The target is a sensor histidine kinase from Pseudoroseomonas.

Target sequence: MLGRLAASVAHEVRNPLAGMLTALETTRRFGDDPAARERALDLVERGLRQIEAVVRSTLATHRQDGERRPVSAEDLEDLRLLVMPEARRGEVCLGWRVALPEPFPTDALRLRQLLLNLLLNAVAATPAGREVRLQVTRPAEGLLVASIEDEAGGLPPEAEQRLSGGEASGVAGGLGLEIAAQLAASLGARISVEAAPRGSRITLHLPARAEETP

Starting minibinder sequence: SEEEAKRVLKAYRAMAQDLIDSLKALGELAENPDKPDEKYEAFMKAVNKAMARDVGDPELNRIKKRILRKIARAGYLIYTLARLEKEELERRQ

Backbone model:
């Protein structure tokens, strides 16, 4: 059964989306006129601003309760289960090492989303038969460290470096990292990315945040 | 020139196809909030594939990437809402 807010968003998204698709389909087939192509792209950007505004407004009315609970080892196990179907589809092995004996005070939903984006990106970039590893530790009171190491060097190291201009394949440095950076900022966390011999290592340093309920 | 115009039109068509594929995946995500994880995985795969492709024109590549970032943000927000409601419904049980 659909939730009320998600159903409302689906309804509000439908018309702007249809308009954008129609404009792109029409100009893809009949877009000899550069002015028509430009108008289509402008319509698409306006439609996306409209969609984002609707979803952000809906989230603002809902956010007060669900995003401030501490993160638990169970949350991270649920995350593993979320990533496993994509890993299996790509024949990627998941390494999973979580040392989180007590819940950590942070926004569990945002952290889940950050890690999900990083993990899906890593799995998508990793060739069959290779591994993506998550490690979560608490090296100090008030600090959680999560690292994701991938083996996304599906080409020889020389070719990978040449193609990426110093990064892994074209997917590894893409939108997943940008989304993760935005979520990290909202959590007060820092992300670093390091080259590894067979891929990349992304490390999140997350300070504890015990904010009052709204 | 006529050759340049043909090249730009070909690049535009490639960009438009990448954007169409990504927007269709966005729609699938929005219309299926009961399967948010499955649809988000498919959505991000489509968007990342589109982001990686060179359409053969530097300016159109830049425009495509700008628009794909907006598509990705919309998808992430839609996914966030669906997950919040799914967790709320599960908590009530």
């Amino acid at each position: 059964m659909l939730g009320r807010l998600a159903a409302s968003v689906a309804h509000e998204v439908r018309n702007p989306l249809a308009g954008m698709l129609t404009a792109l389909e029409t100009t893809r087939r009949f877009g000899d006129d550069p002015a028509a192509r430009e108008r289509a792209l402008d319509l698409v950007e306006r439609g996306l601003r409209q969609i984002e505004a609707v979803v952000r407004s809906t989230l603002a009315t809902h956010r007060q309760d669900g995003e401030r609970r501490p993160v638990s080892a169970e949350d991270l196990e649920d995350l593993r289960l979320l990533v496993m179907p994509e890993a299996r589809r790509g024949e990627v092995c998941l390494g999973w090492r979580v040392a989180l004996p007590e819940p950590f005070p942070t926004d569990a939903l945002r952290l889940r989303q950050l890690l999900l984006n990083l993990l899906l990106n890593a799995v998508a970039a990793t060739p069959a038969g290779r591994e993506v590893r998550l490690q979560v530790t608490r090296p100090a009171e008030g600090l959680l460290v999560a690292s994701i190491e991938d083996e996304a060097g599906g080409l020889p190291p020389e070719a990978e470096q040449r193609l990426s201009g110093g990064e892994a394949s074209g997917v590894a440095g893409g939108l997943g990292l940008e989304i993760a950076a935005q979520l990290a900022a909202s959590l007060g966390a820092r992300i670093s990315v390091e080259a590894a011999p067979r891929g990349s290592r992304i490390t999140l340093h997350l300070p504890a945040r015990a904010e009052e309920t709204p | 020139s006529e050759e340049e115009a043909k090249r730009v039109l070909k690049a535009y068509r490639a960009m438009a196809q990448d954007l169409i594929d990504s927007l269709k995946a966005l729609g699938e995500l929005a219309e299926n909030p009961d399967k948010p994880d499955e649809k988000y995985e498919a959505f991000m795969k489509a968007v990342n594939k589109a982001m990686a492709r060179d359409v053969g024109d530097p300016e159109l590549n830049r425009i495509k990437k700008r628009i794909l970032r907006k598509i990705a943000r919309a998808g992430y927000l839609i996914y966030t809402l669906a997950r919040l409601e799914k967790e709320e419904l599960e908590r009530r049980q």

All structures and binding outcomes here are computed, not measured.

The first candidate is Lys24His, and its predicted binding holds. The binder's lysine rests against target Leu21, and histidine does the same, so this contact does not appear to require lysine. The edit is not kept.

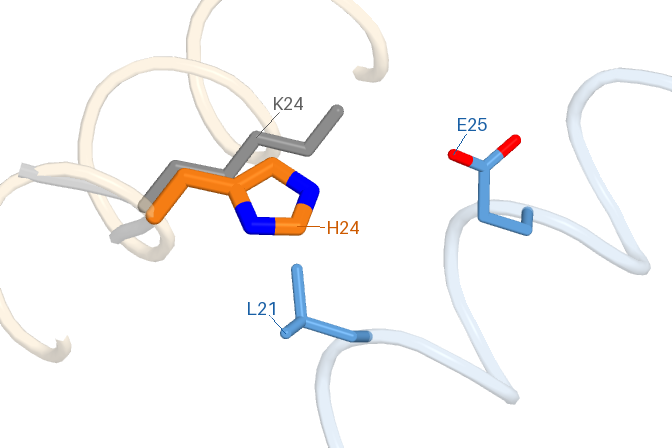
Lys24His beside target Leu21 and Glu25, with the old side chain gray, the new one orange and target residues blue. In every panel, a dashed line is a polar contact in that particular model; the text follows the consensus of the predictions, so the two can differ.

With Arg73Asn, the predicted affinity stays about where it was. Arginine forms a salt bridge with target Glu52 and a hydrogen bond to target Gln182, but lies near the target's positive Arg56. Asparagine simply hydrogen-bonds to Glu52, so lost attraction and relieved repulsion may cancel. Arg73 stays.

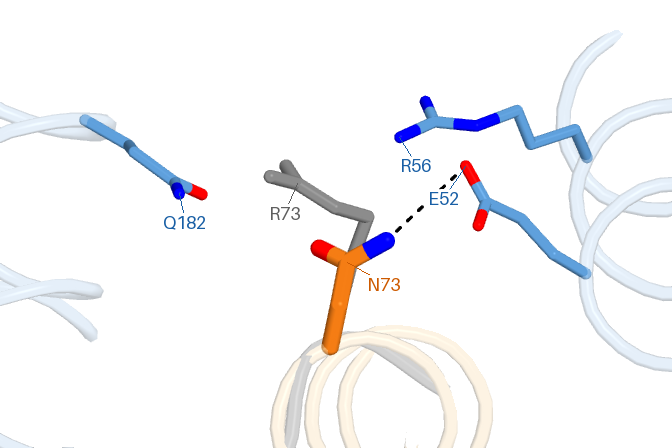
Arg73Asn with target Glu52, Arg56 and Gln182.

With Tyr79Asn, the modelled association seems to hold. The binder trades packing against target Leu116 for a hydrogen bond to target Gln113, apparently an even exchange. The starting sequence remains the best design so far.

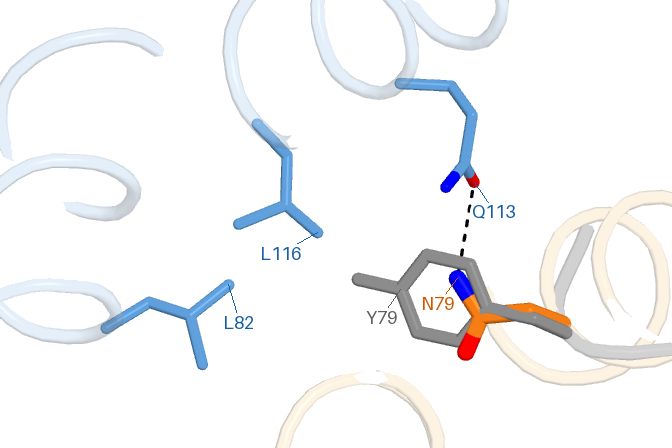
Tyr79Asn with target Leu82, Gln113 and Leu116.

Given Ala16His/Tyr40Ala/Ile71Val, binding is expected to improve. Ala16 touches only target Arg28, whereas histidine also reaches target Thr27 and Leu24, hydrogen-bonding to the latter's backbone. Ala40 gives up the tyrosine's hydrogen bond to target Asn117, and Val71 keeps the contact with target Leu48. This candidate alone cannot show which edit helps, and all three are carried forward.

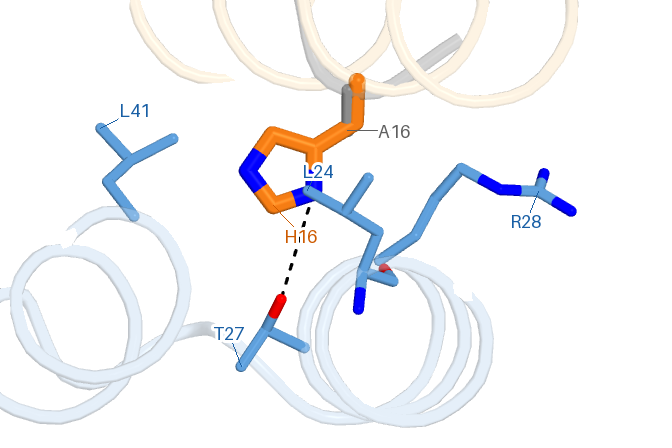
Ala16His with target Leu24, Thr27, Arg28 and Leu41.

Ile67Lys/Arg83Tyr/Glu87Trp seems to hurt predicted binding. Lys67 replaces packing against target Glu45 with a salt bridge, while binder Arg66 loses its own bridge to that residue. Tyr83 removes a positive charge near target Arg112, but Trp87 merely leans on Arg112, where glutamate pairs with both it and target Arg69. The lost charge pairs may explain the decline, though no edit is isolated. None is kept.

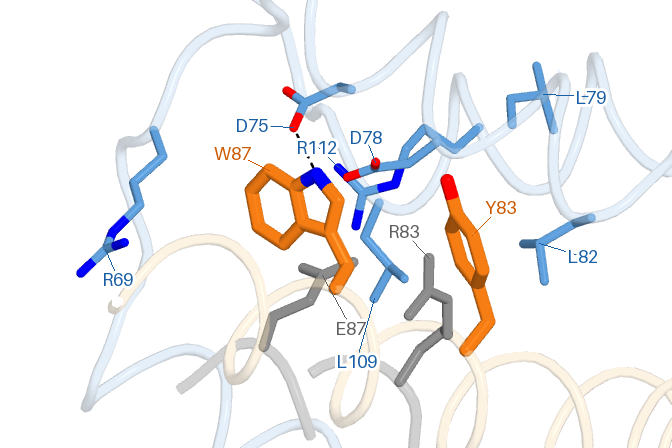
Glu87Trp and Arg83Tyr with target Arg69, Asp75, Leu82 and Arg112.

Introducing Tyr12Glu/Lys65Arg/Ile78Leu leaves the computed affinity about the same. Glu12 keeps the tyrosine's contact with target Arg37 and adds a salt bridge to it. Neither residue at binder position 65 engages the target steadily, and Leu78 meets target Val55 as isoleucine does. The set is not adopted.

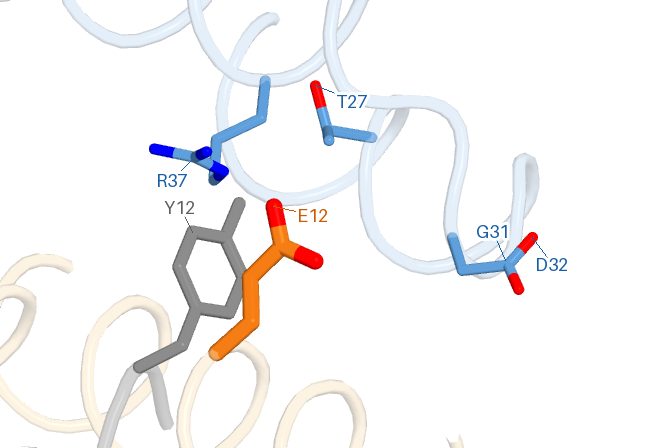
Tyr12Glu with target Thr27, Gly31, Asp32 and Arg37.

The next candidate is Leu26Ile/Glu31Tyr/Asp37Arg, for which predicted binding holds. Binder position 26 only grazes the target either way. Tyr31 exchanges a salt bridge with target Arg14 for packing against target Ala10, Arg14 and Leu17. Position 37 leaves target Leu82 to touch target Leu81 and pair with target Asp78. These exchanges bring no net gain and are dropped.

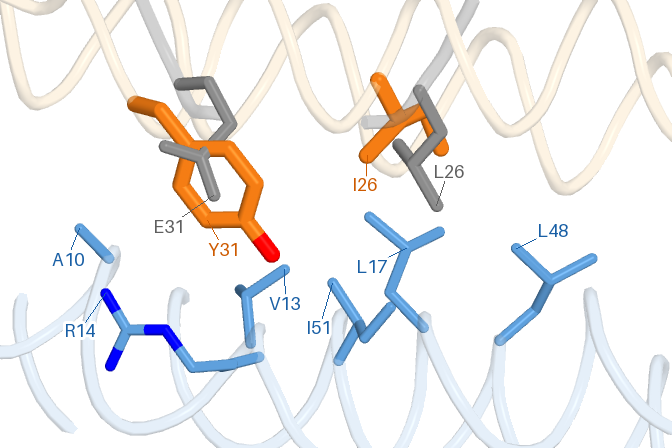
Glu31Tyr and Leu26Ile with target Ala10, Arg14, Leu17 and Leu48.

With Leu77Val, the predicted affinity falls sharply. Leucine lies against Glu52, Val55 and Arg56 along a target helix. Valine retains only Val55 of these and picks up target Ile179, and the binder shifts on the target. The shorter, beta-branched side chain probably cannot fill the space that seats the binder's third helix. Leu77 stays.

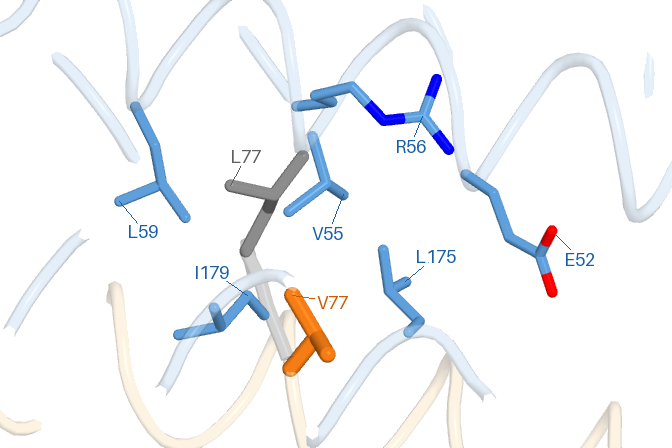
Leu77Val with target Glu52, Val55, Arg56 and Ile179.

With Glu31Ala, the modelled association seems to hold. Alanine loses the salt bridge to target Arg14 and just brushes target Ala10. As with tyrosine at this position, the bridge looks dispensable. The best design so far is unchanged.

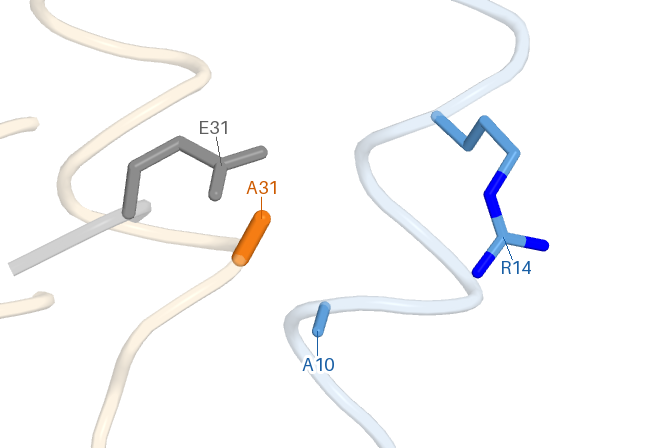
Glu31Ala with target Ala10 and Arg14.

Given His16Ala, a return to the starting residue, binding is expected to improve. Alanine gives up the histidine's contacts with target Leu24 and Thr27, including the backbone hydrogen bond, and touches only target Arg28. Meanwhile binder Tyr12 regains its packing against target Thr27 and Leu41, which suggests that histidine crowds a more useful neighbor. The edit is carried forward.

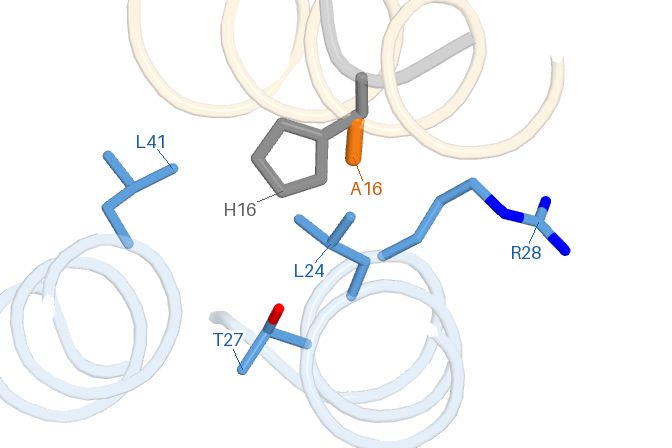
His16Ala with target Leu24, Thr27, Arg28 and Leu41.

Val71Ile seems not to matter for predicted binding. Both side chains contact target Leu48, and Val71 stays. This candidate differs from the start only by Tyr40Ala, so that edit appears to carry the gain. The contacts do not explain why, since Ala40 has no stable partner on the target.

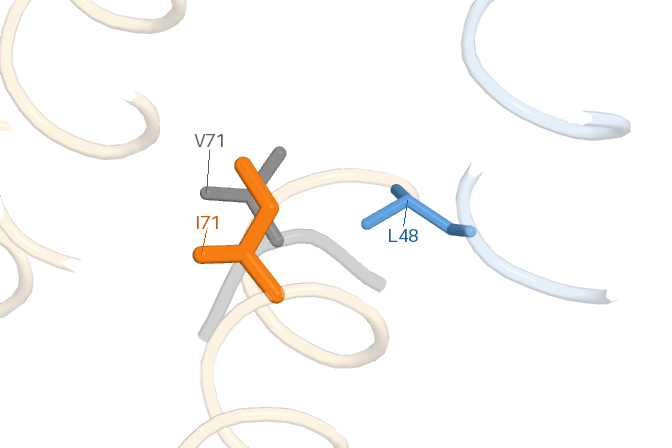
Val71Ile with target Leu48.

Introducing Val8Thr/Lys24Leu/Leu81Phe lowers the computed affinity. Binder position 8 stays marginal, and Leu24 keeps the contact with target Leu21 but loses the lysine's salt bridge to target Glu25. Leu81 nestles among target Leu5, Val9, Thr58 and Leu59, whereas phenylalanine keeps only Leu59 and turns toward target Val55, Gln113 and Leu116. The ring may be too bulky for the original site, though the lost bridge could also contribute. The set is discarded.

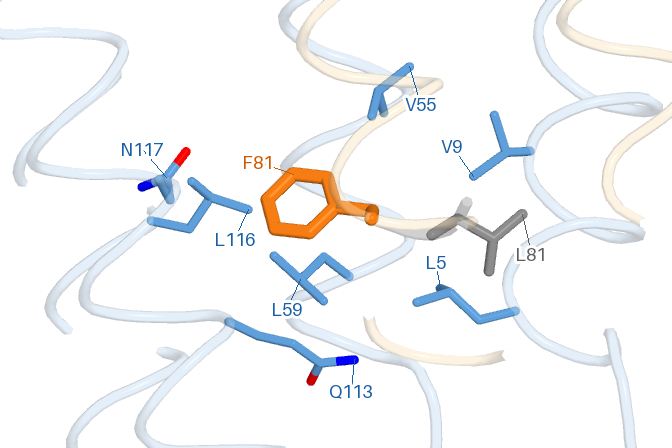
Leu81Phe with target Leu5, Val9, Val55, Leu59, Gln113 and Leu116.

For Ile20Met/Ile67Leu/Ile78Val, predicted binding holds. Met20 covers target Leu21, Leu24 and Glu25 as isoleucine does, and Leu67 still meets target Glu45. The smaller Val78 loosens the contact with target Val55. These conservative hydrophobic swaps appear tolerated, but are not kept.

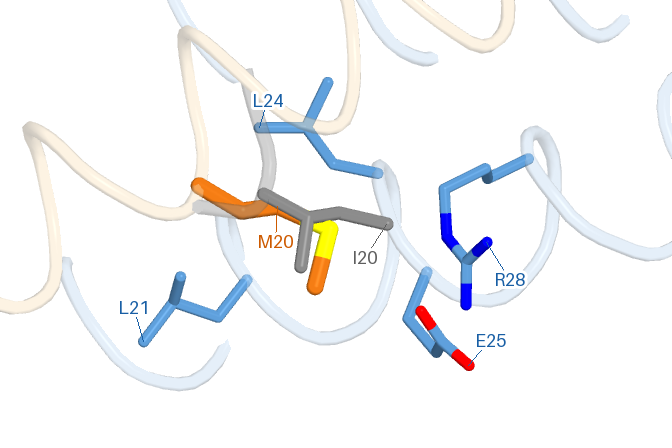
Ile20Met with target Leu21, Leu24, Glu25 and Arg28.

With Ala72His, the predicted affinity stays about level. Alanine touches target Leu175, while histidine finds no lasting contact, so this small patch probably contributes little. Ala72 stays.

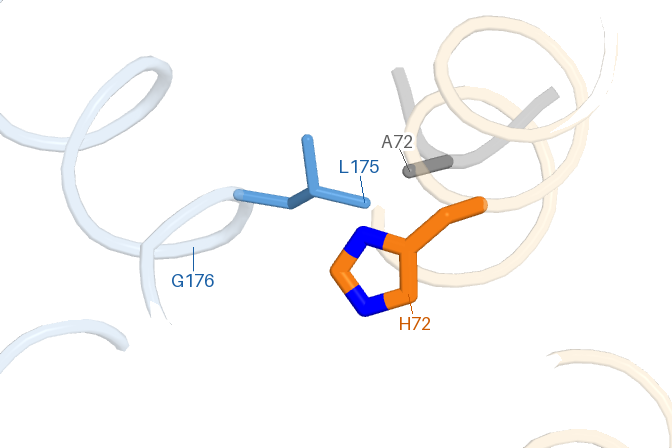
Ala72His with target Leu175 and Gly176.

With Arg13Lys, the modelled association seems to hold. Lysine still lies along target Arg28 but lacks the arginine's hydrogen bond to its backbone, a bond that therefore looks optional. The edit is not kept.

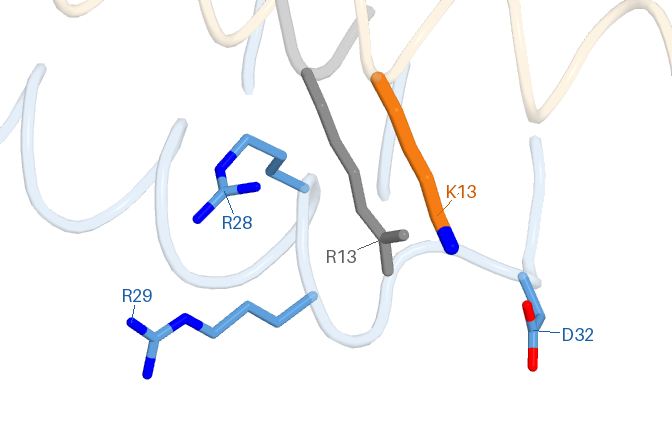
Arg13Lys with target Arg28, Arg29 and Asp32.

Given Arg66Tyr/Ile67Thr/Leu81Ile, binding is expected to be essentially unaltered. Tyr66 loses the salt bridge to target Glu45 and Thr67 loses the packing against it, while binder Arg13 gains a bridge to target Asp32. Ile81 keeps target Leu5, Thr58 and Leu59 and swaps Val9 for Val55, suggesting that another aliphatic residue of leucine's size fits here. The set is not adopted.

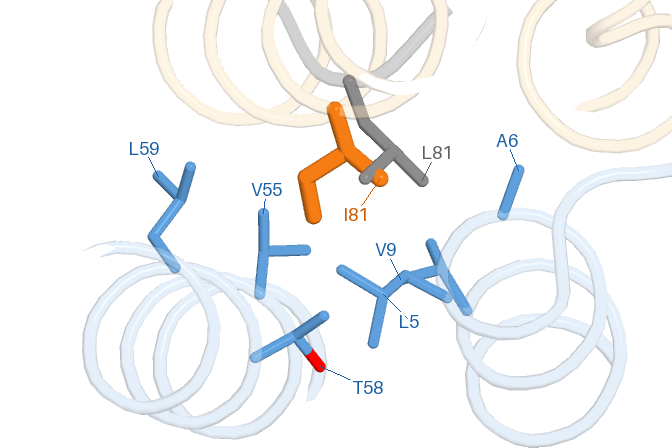
Leu81Ile with target Leu5, Val9, Val55, Thr58 and Leu59.

The best design overall carries Tyr40Ala/Ile71Val. It is predicted to bind far better than the start, and its interface is modelled with confidence.

Final sequence: SEEEAKRVLKAYRAMAQDLIDSLKALGELAENPDKPDEKAEAFMKAVNKAMARDVGDPELNRIKKRILRKVARAGYLIYTLARLEKEELERRQ

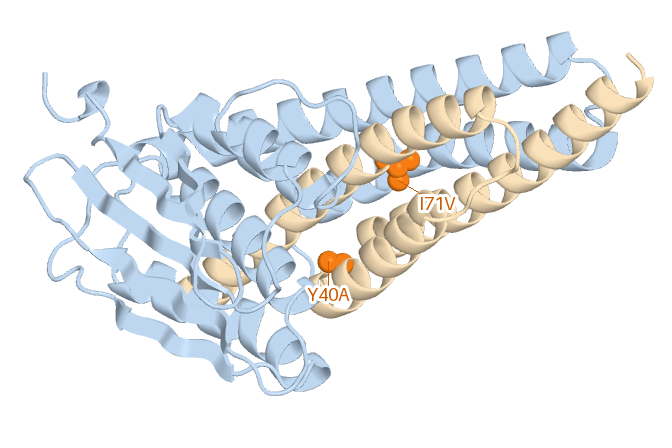
The final complex, with the target pale blue, the binder pale orange and the side chains of Tyr40Ala/Ile71Val as orange spheres.

The predictions favor a binder whose third helix lays well-fitted aliphatic side chains against the target. Leucine at binder position 77, facing target Glu52, Val55 and Arg56, is the clearest requirement. Position 81 appears to suit leucine or isoleucine, among target Leu5, Thr58 and Leu59. Alanine is favored over tyrosine at binder position 40, and over histidine at 16, where it probably leaves room for binder Tyr12.

The favored design also sets binder Leu19, Ile20 and Leu23 against the hydrophobic stretch from target Leu17 to Leu24, and binder Glu85 against the target backbone from Arg4 to Ala6, although of these only position 20 is tested. Binder Glu87 and Lys24, paired with target Arg112 and Glu25 respectively, are prudent to keep, though the evidence comes from combined edits and histidine is tolerated at 24 in the starting design.

The predictions argue against valine at binder position 77 and, less certainly, against bulky aromatics at 81 and 87. They give little reason to chase the polar contacts at 13, 31 or 73, and they disfavor gaining a hydrogen bond at 16 at the expense of a neighbor's packing.